A binder at this site must fit small alanine and glycine residues, exposed backbone and a few leucines, while accommodating the charged side chains among them. The surface is formed by helices and loops of a helix-turn-helix transcriptional regulator from Zoogloea, and the binder is a nanobody. All structures and binding outcomes here are computed predictions, not measurements.

Target sequence: MWEDRIVCRLRNSSYRRRNGLDAAAAFGKVLRRLRRQRGLTQEQLGLESDLRRTYVSVLELGRQQPSLTTILKLAAALGEPPGALVDLAADELRRGHHKPRQS

Starting nanobody: EVQLVESGGGVVQPGGSLRLSCAASGSIFNARVMAWYRQAPGKQRELVALIYRRGRTNSADSVKGRFTISRVNAKDTVYLQMNSLRPEDTALYYCYMFFLTSGGVDFYWGQGTLVTVSS

Backbone model:
């Protein structure tokens, strides 16, 4: 009976759905926003960053976390400094806990 | 090591034109993205324009219609044609190039070329 509660705590998906915007989701929102600002389709961004369009889609949906190399490729293809996507993703996480974003 | 060599900066009157150029020194590399950034005194560095290997471009709203970016892939060279210059275009202009490698990415900044627009 009590062992069932330990097993339930090991299901990480329930924790991720509760009250937070996780880092993968935050990165995905930032990536989609910047891509649209540059006027790129997912396929065009994939071409310029040497990534498949389907992987760009998976990242934008927050379904996977990108590797460091992937972050660097995307930042460069978007004309951003190497760390810009990470900084913006961190900002997205903070705004998700407080208030709507501001410029 | 790749070094970016910028040229073409100078002093011009409002309404004038300048053409900046930037080339990778001593080698031909397959740059994915080439770009120009600028930084005016007391301001943050901003993207002016970028160009992809196949010719797609993006420009800051403040320069659209006035500045044109172009590249020659065989020379790893990028240009910025600046027309209808205004005093607010006064800045240090930086070349930027991005390369993909088997182990990741390489990116390089030039040292900058000064553009001064004053009457």
């Amino acid at each position: 009976m009590w062992e069932d509660r330990i097993v339930c705590r090991l299901r990480n998906s329930s924790y991720r759905r509760r009250n937070g915007l996780d880092a993968a989701a935050a990165f995905g929102k930032v990536l989609r926003r910047l891509r649209r600002q540059r006027g790129l389709t997912q396929e065009q961004l994939g071409l310029e960053s040497d990534l498949r369009r389907t992987y760009v889609s998976v990242l934008e949906l927050g379904r996977q976390q990108p590797s460091l190399t992937t972050i660097l490729k995307l930042a460069a293809a978007l004309g951003e400094p190497p760390g810009a996507l990470v900084d913006l993703a961190a900002d997205e996480l903070r705004r998700g806990h407080h208030k709507p974003r501001q410029s | 090591e790749v070094q970016l060599v910028e040229s073409g900066g100078g002093v011009v009157q409002p309404g004038g034109s300048l053409r900046l150029s930037c080339a990778a020194s001593g080698s031909i590399f397959n740059a994915r993205v080439m770009a120009w950034y600028r930084q005016a005194p007391g301001k943050q560095r901003e993207l002016v324009a970028l160009i992809y290997r196949r010719g797609r471009t993006n420009s800051a709203d403040s320069v659209k219609g006035r500045f044109t970016i172009s590249r020659v892939n065989a020379k790893d060279t990028v240009y910025l044609q600046m027309n209808s210059l205004r005093p607010e275009d006064t800045a240090l202009y930086y070349c930027y190039m991005f390369f993909l490698t088997s182990g990741g990415v390489d990116f390089y900044w030039g040292q900058g070329t000064l553009v001064t627009v004053s009457s």

Numbering is sequential along each chain and follows no antibody scheme. Each variant carries substitutions chosen by a script and is compared with the reference, the best design so far, initially the starting nanobody.

## Variant 1: positions 33 and 53

The binder receives threonine in place of Val33 (CDR1) and lysine in place of Arg53 (CDR2). The valine rests on target Ala77, and the arginine grazes target Glu48.

The pair is predicted to stabilize the complex, and both substitutions are carried forward. Thr33 hydrogen-bonds to the backbone of target Ala77, while binder Tyr52 loses its bond to that backbone. Lys53 still only grazes Glu48, but binder Arg54 now lies against it, and binder Tyr96 reaches target Gly79. A small polar side chain may suit the exposed backbone, although neither substitution is tested alone.

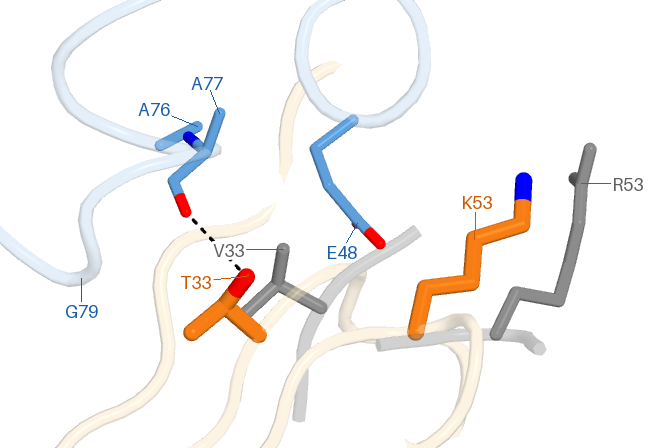
Threonine in place of Val33 and lysine in place of Arg53 near target Glu48, Ala76, Ala77 and Gly79, with old side chains gray, new ones orange and target residues blue. The close-ups each come from a single predicted structure, whose polar contacts are dashed; the text counts only contacts that most of the models share.

## Variant 2: position 33

Glycine in place of Thr33 removes the binder side chain at the position bonded to the backbone of target Ala77.

This is predicted to destabilize the complex. Gly33 makes no steady contact, the nanobody shifts, and despite some new backbone bonds, packing is lost at target Arg38, Glu48 and Gly79. A side chain here probably helps seat the binder.

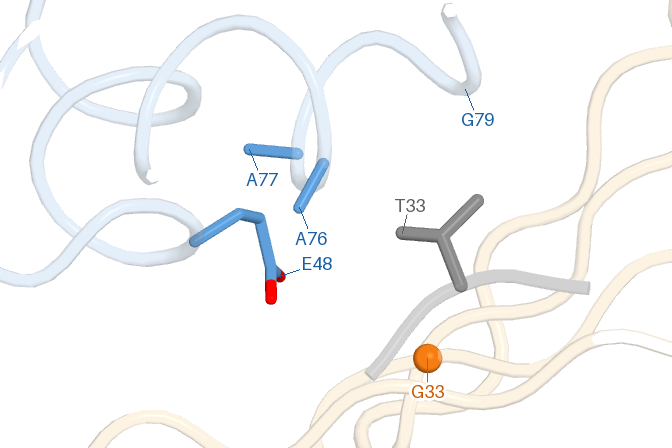
Glycine in place of Thr33, with target Glu48, Ala76, Ala77 and Gly79.

## Variant 3: positions 33 and 58

Valine returns in place of Thr33, with threonine in place of Asn58 (CDR2). Thr33 bonds to the backbone of target Ala77, while Asn58 lies against target Arg38 and bonds to its backbone.

The combination is predicted to destabilize the complex strongly. Thr58 preserves both interactions, but Val33 only brushes target Ala76 and Ala77, and neighboring packing is lost. The contacts point toward position 33, though position 58 may contribute.

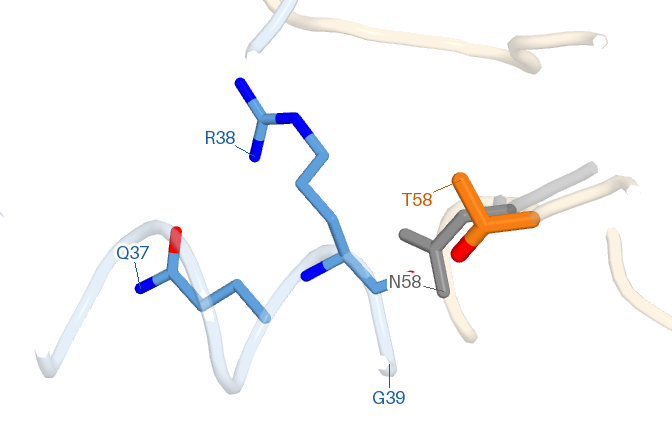
Threonine in place of Asn58, with target Gln37, Arg38 and Gly39.

## Variant 4: positions 50 and 53

CDR2 takes methionine in place of Leu50, which contacts target Arg38, and proline in place of Lys53, which grazes target Glu48.

Together they are predicted to destabilize the complex. Met50 additionally reaches target Leu78, and Pro53 remains marginal. Binder Arg54 trades packing for a salt bridge with Glu48, while binder Thr33 loses its hydrogen bond. Either the longer methionine or the rigid proline could disturb the fit.

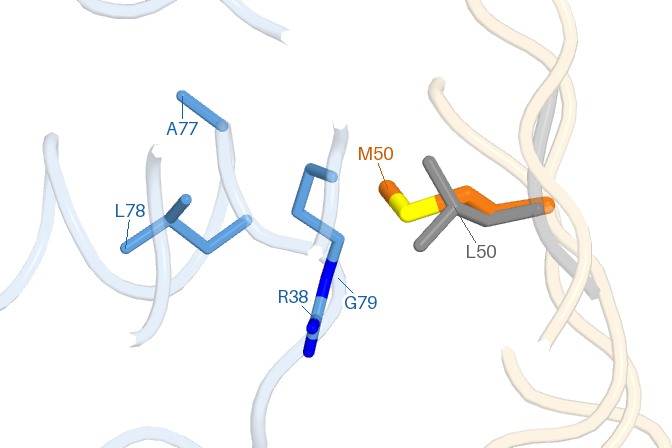
Methionine in place of Leu50, with target Arg38, Ala77, Leu78 and Gly79.

## Variant 5: position 32

This variant has glycine in place of Arg32, a CDR1 residue with no steady target contact.

The substitution is predicted to destabilize the complex. Gly32 also lacks a partner, so direct contacts do not explain the result. Binder Phe98 and Leu100 lose touch with target Leu72 as binder Val105 gains it, perhaps an indirect effect of a more flexible CDR1.

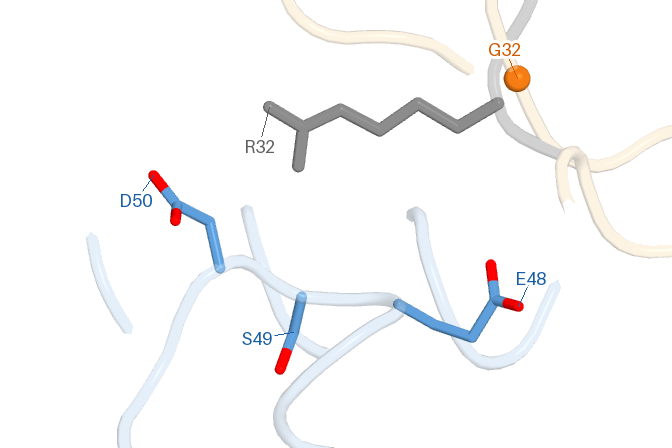
Glycine in place of Arg32, with target Glu48, Ser49 and Asp50.

## Variant 6: positions 96 and 98

CDR3 receives glycine in place of both Tyr96 and Phe98. The tyrosine covers target Gly79, Glu80 and Pro81 and hydrogen-bonds to the Glu80 backbone. The phenylalanine sits against target Leu72, Ala75, Ala76 and Pro82.

A large destabilization of the complex is predicted. Gly96 has no steady contact, and Gly98 scarcely reaches Ala76. The rings probably supply broad nonpolar cover for this helix end and loop, though their separate contributions are unresolved.

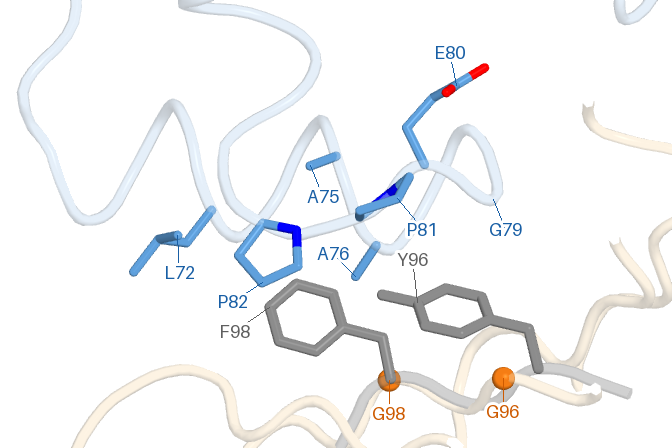
Glycine in place of Tyr96 and Phe98, with target Leu72, Ala75, Ala76 and Gly79 through Pro82.

## Variant 7: position 100

Glycine stands in place of Leu100, a CDR3 residue that leans on target Leu72 and Lys73.

This single change is predicted to destabilize the complex greatly. Both contacts disappear and the binder repositions, its Thr33 bonding to the backbone of target Ala76 instead of Ala77. Leucine likely anchors the loop against Leu72 and the hydrocarbon stem of Lys73.

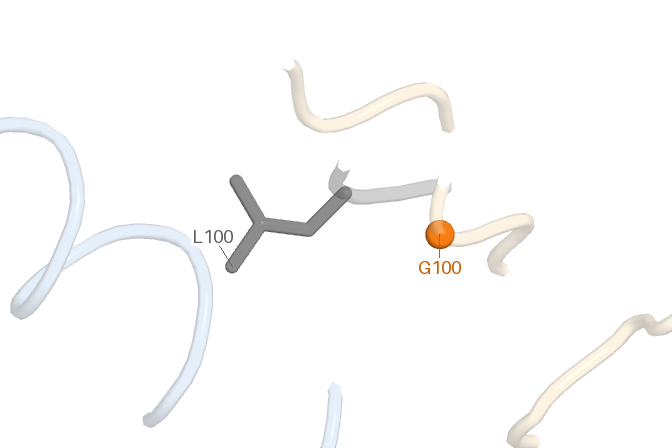
Glycine in place of Leu100, with the old binder overlaid on the variant's pose.

## Variant 8: positions 52 and 96

The binder has methionine in place of Tyr52 (CDR2) and tryptophan in place of Tyr96. Tyr52 contacts target Leu40 and Glu48, while Tyr96 spans target Gly79 through Pro81 and bonds to the backbone there.

These substitutions are predicted to destabilize the complex strongly. Met52 keeps both partners, but Trp96 retains only Gly79 and lacks the hydrogen bond. The larger ring may fit this loop poorly, although a cost from methionine cannot be excluded.

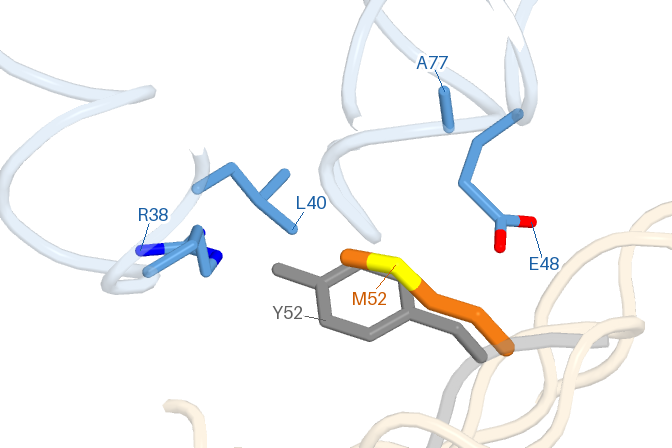
Methionine in place of Tyr52, with target Arg38, Leu40, Glu48 and Ala77.

## Variant 9: position 52

Phenylalanine in place of Tyr52 removes the hydroxyl from the binder ring that meets target Leu40 and Glu48.

The change is predicted to stabilize the complex, and Phe52 joins Thr33 and Lys53 in the reference. The ring keeps its partners and adds target Arg38 and Ala77. With no hydroxyl to accommodate, it can probably settle closer to the nonpolar parts of these residues.

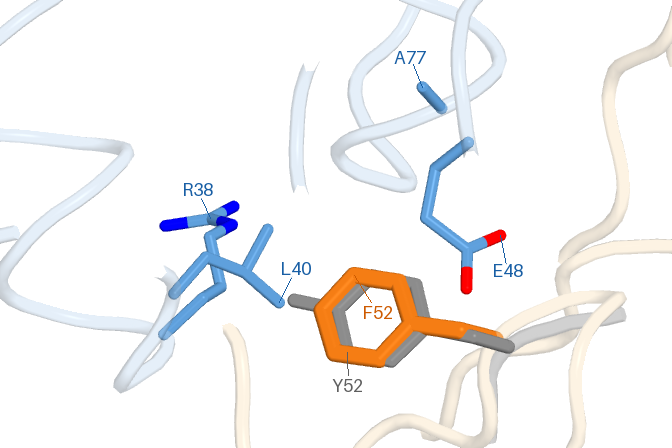
Phenylalanine in place of Tyr52, with target Arg38, Leu40, Glu48 and Ala77.

## Variant 10: position 56

CDR2 takes leucine in place of Arg56, which rests against target Gln44.

Predicted stability is essentially unchanged, and the reference keeps arginine. Leu56 makes the same contact, suggesting that it depends on side-chain bulk more than on positive charge.

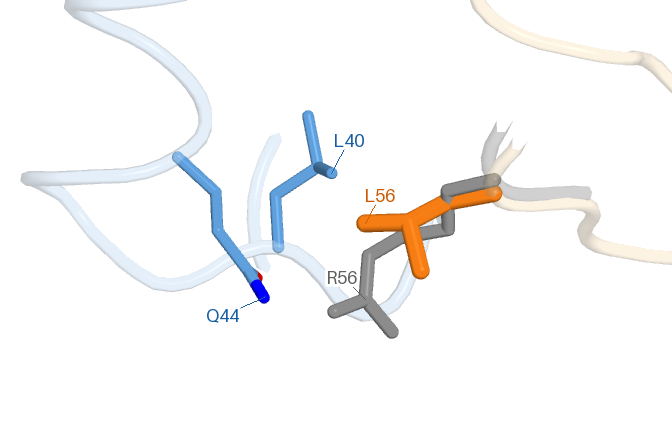
Leucine in place of Arg56, with target Leu40 and Gln44.

## Variant 11: positions 30 and 103

Serine in place of Asn30 (CDR1) accompanies aspartate in place of Gly103 (CDR3). Neither original residue steadily touches the target.

The complex is predicted to be about as stable as before, and neither substitution is kept. The new residues also stay clear of the target, which probably explains the tolerance.

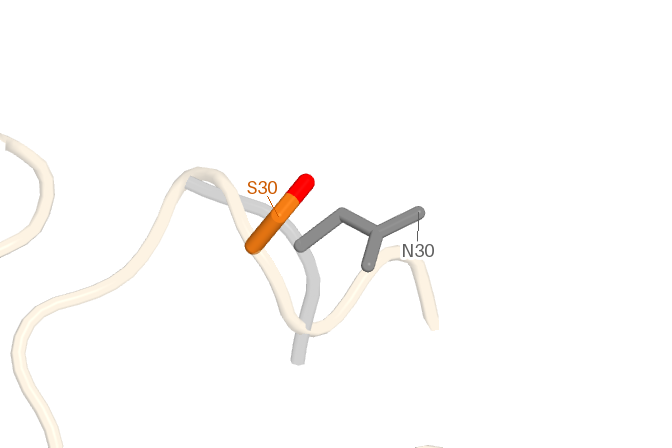
Serine in place of Asn30, with no target residue near enough to draw.

## Variant 12: positions 52 and 56

The binder carries tyrosine in place of Phe52 and threonine in place of Arg56. Phe52 contacts target Arg38, Leu40, Glu48 and Ala77, and Arg56 contacts target Gln44.

The pair is predicted to destabilize the complex markedly. Tyr52 gives up Arg38 and Ala77, reversing the gain of variant 9. Thr56 loses Gln44 and only skims Leu40, so it may add to the cost by being too short for a contact that arginine and leucine both make.

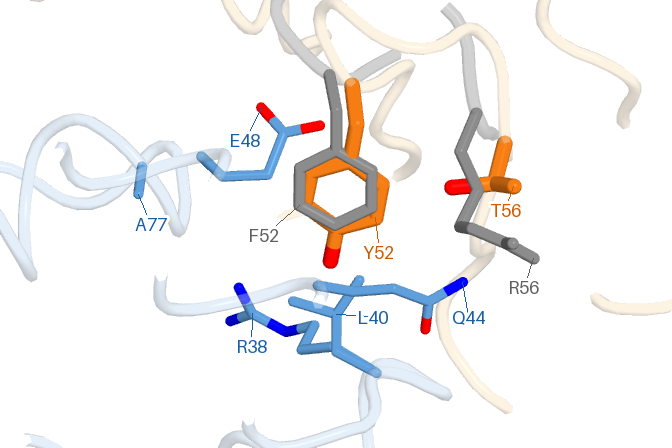
Tyrosine in place of Phe52 and threonine in place of Arg56, with target Arg38, Leu40, Gln44, Glu48 and Ala77.

## Variant 13: position 50

Here CDR2 has tyrosine in place of Leu50, which lies against target Arg38.

The prediction is a strongly destabilized complex. No reliable binding arrangement emerges, so new contacts cannot be assigned. The ring may be too bulky for the space that leucine occupies.

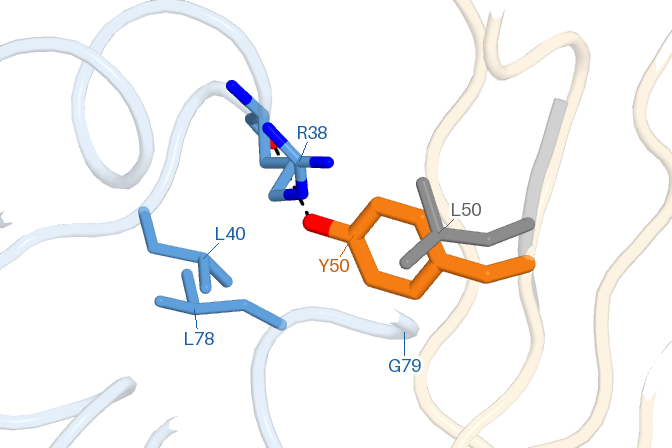
Tyrosine in place of Leu50, with target Arg38, Leu40, Leu78 and Gly79.

## Variant 14: positions 33 and 96

The binder receives glutamate in place of Thr33 and arginine in place of Tyr96. In the current reference, Thr33 only lightly touches target Glu48, Ala76, Ala77 and Gly79. Tyr96 still covers target Gly79 through Pro81 and bonds to the backbone.

The two changes are predicted to destabilize the complex severely, and the nanobody cannot be placed with confidence. Glutamate might be crowded or repelled by Glu48, and arginine might replace the flat ring poorly, but these effects cannot be separated.

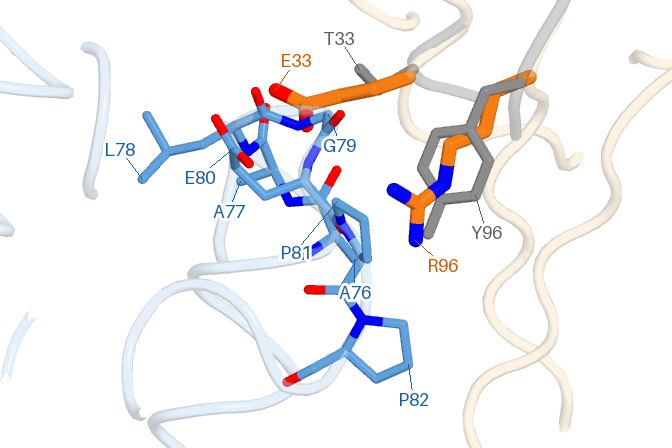
Glutamate in place of Thr33 and arginine in place of Tyr96, overlaid on the reference pose, with target Ala76 through Pro82.

## Variant 15: position 31

Serine in place of Ala31 adds a hydroxyl at a CDR1 position without steady target contact.

Little or no change in stability is predicted, and alanine stays. Ser31 likewise finds no partner, consistent with a position outside the interface.

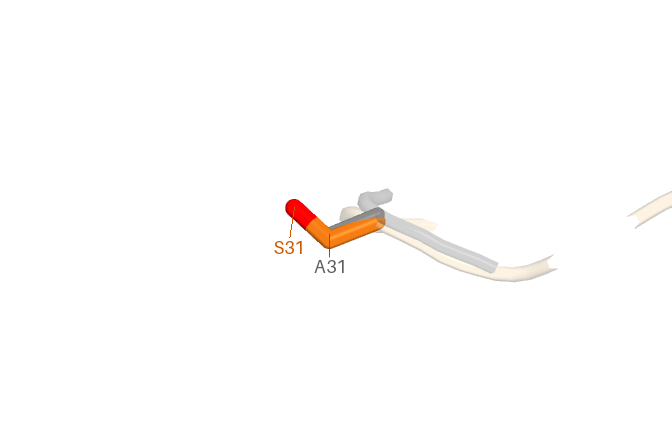
Serine in place of Ala31, with no target residue near enough to draw.

## Variant 16: position 54

CDR2 receives aspartate in place of Arg54, which lies along target Leu47 and Glu48 and hydrogen-bonds to Glu48 through its own backbone.

Reversing this charge is predicted to destabilize the complex greatly. Asp54 sits close to the similarly negative Glu48. Although binder Thr33 gains a bond to Glu48, binder Lys53 loses the salt bridge it makes with target Asp50 in the reference, and binder Phe52 leaves target Ala77. Repulsion from this acidic patch is the likely cause.

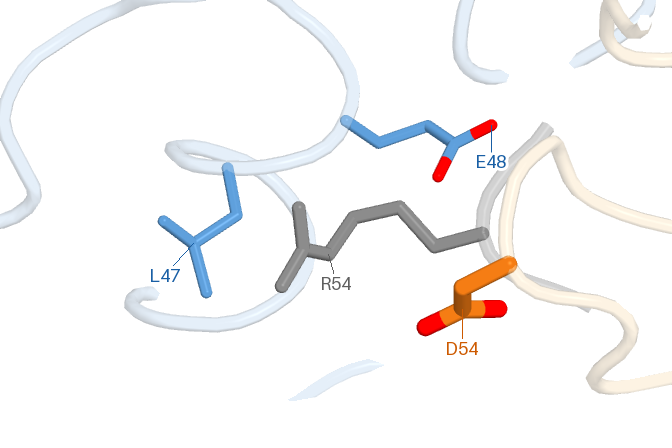
Aspartate in place of Arg54, with target Leu47 and Glu48.

## Variant 17: position 33

The binder has leucine in place of Thr33, which lightly touches target Glu48, Ala76, Ala77 and Gly79.

Leucine is predicted to destabilize the complex strongly, leaving no dependable model of its contacts. Together with the glycine result, this suggests a confined space that favors a small side chain over either a large one or none.

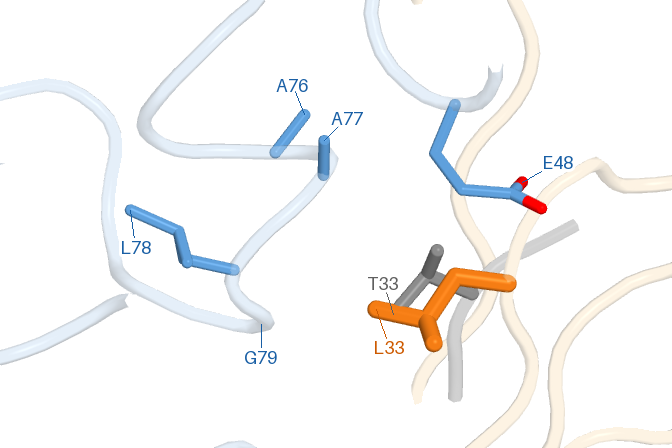
Leucine in place of Thr33, with target Glu48 and Ala76 through Gly79.

## The resulting design and the site's preferences

The best design is variant 9, with threonine in place of Val33, phenylalanine in place of Tyr52 and lysine in place of Arg53. Its complex is predicted to be far more stable than the starting one, with moderate confidence in the modelled interface.

Final nanobody: EVQLVESGGGVVQPGGSLRLSCAASGSIFNARTMAWYRQAPGKQRELVALIFKRGRTNSADSVKGRFTISRVNAKDTVYLQMNSLRPEDTALYYCYMFFLTSGGVDFYWGQGTLVTVSS

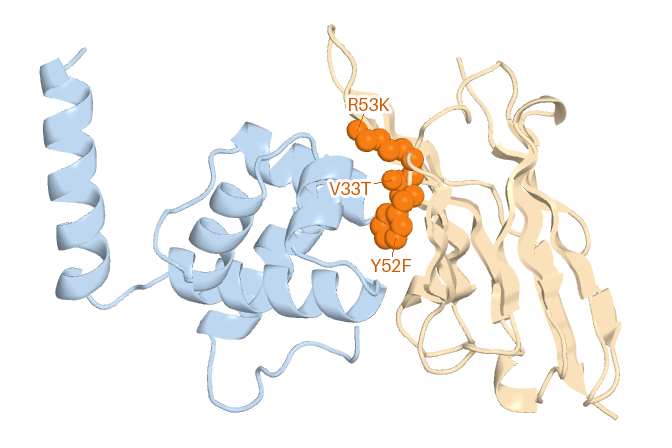
The whole final complex, with the target pale blue, the binder pale orange and side chains that differ from the start as orange spheres.

The predictions favor a binder that covers the target from Leu72 to Pro82 with aromatic and aliphatic CDR3 side chains: tyrosine at 96, phenylalanine at 98 and leucine at 100. In CDR2, they favor phenylalanine over tyrosine at 52, leucine at 50, and basic residues at 53 and 54 facing target Glu48 and Asp50. Binder position 56 accepts arginine or leucine, both of which reach target Gln44, and position 33 does best with a compact threonine. Binder Tyr37 and Asn58 add hydrogen bonds to the target backbone, and binder Phe107 meets target Pro82, though none is tested alone.

The predictions disfavor negative charge at binder position 54, added bulk at 33 or 50, and glycine at 32, 33, 100, or 96 and 98 together. The substitutions tried at 30, 31 and 103, away from the target, are tolerated but bring no predicted gain.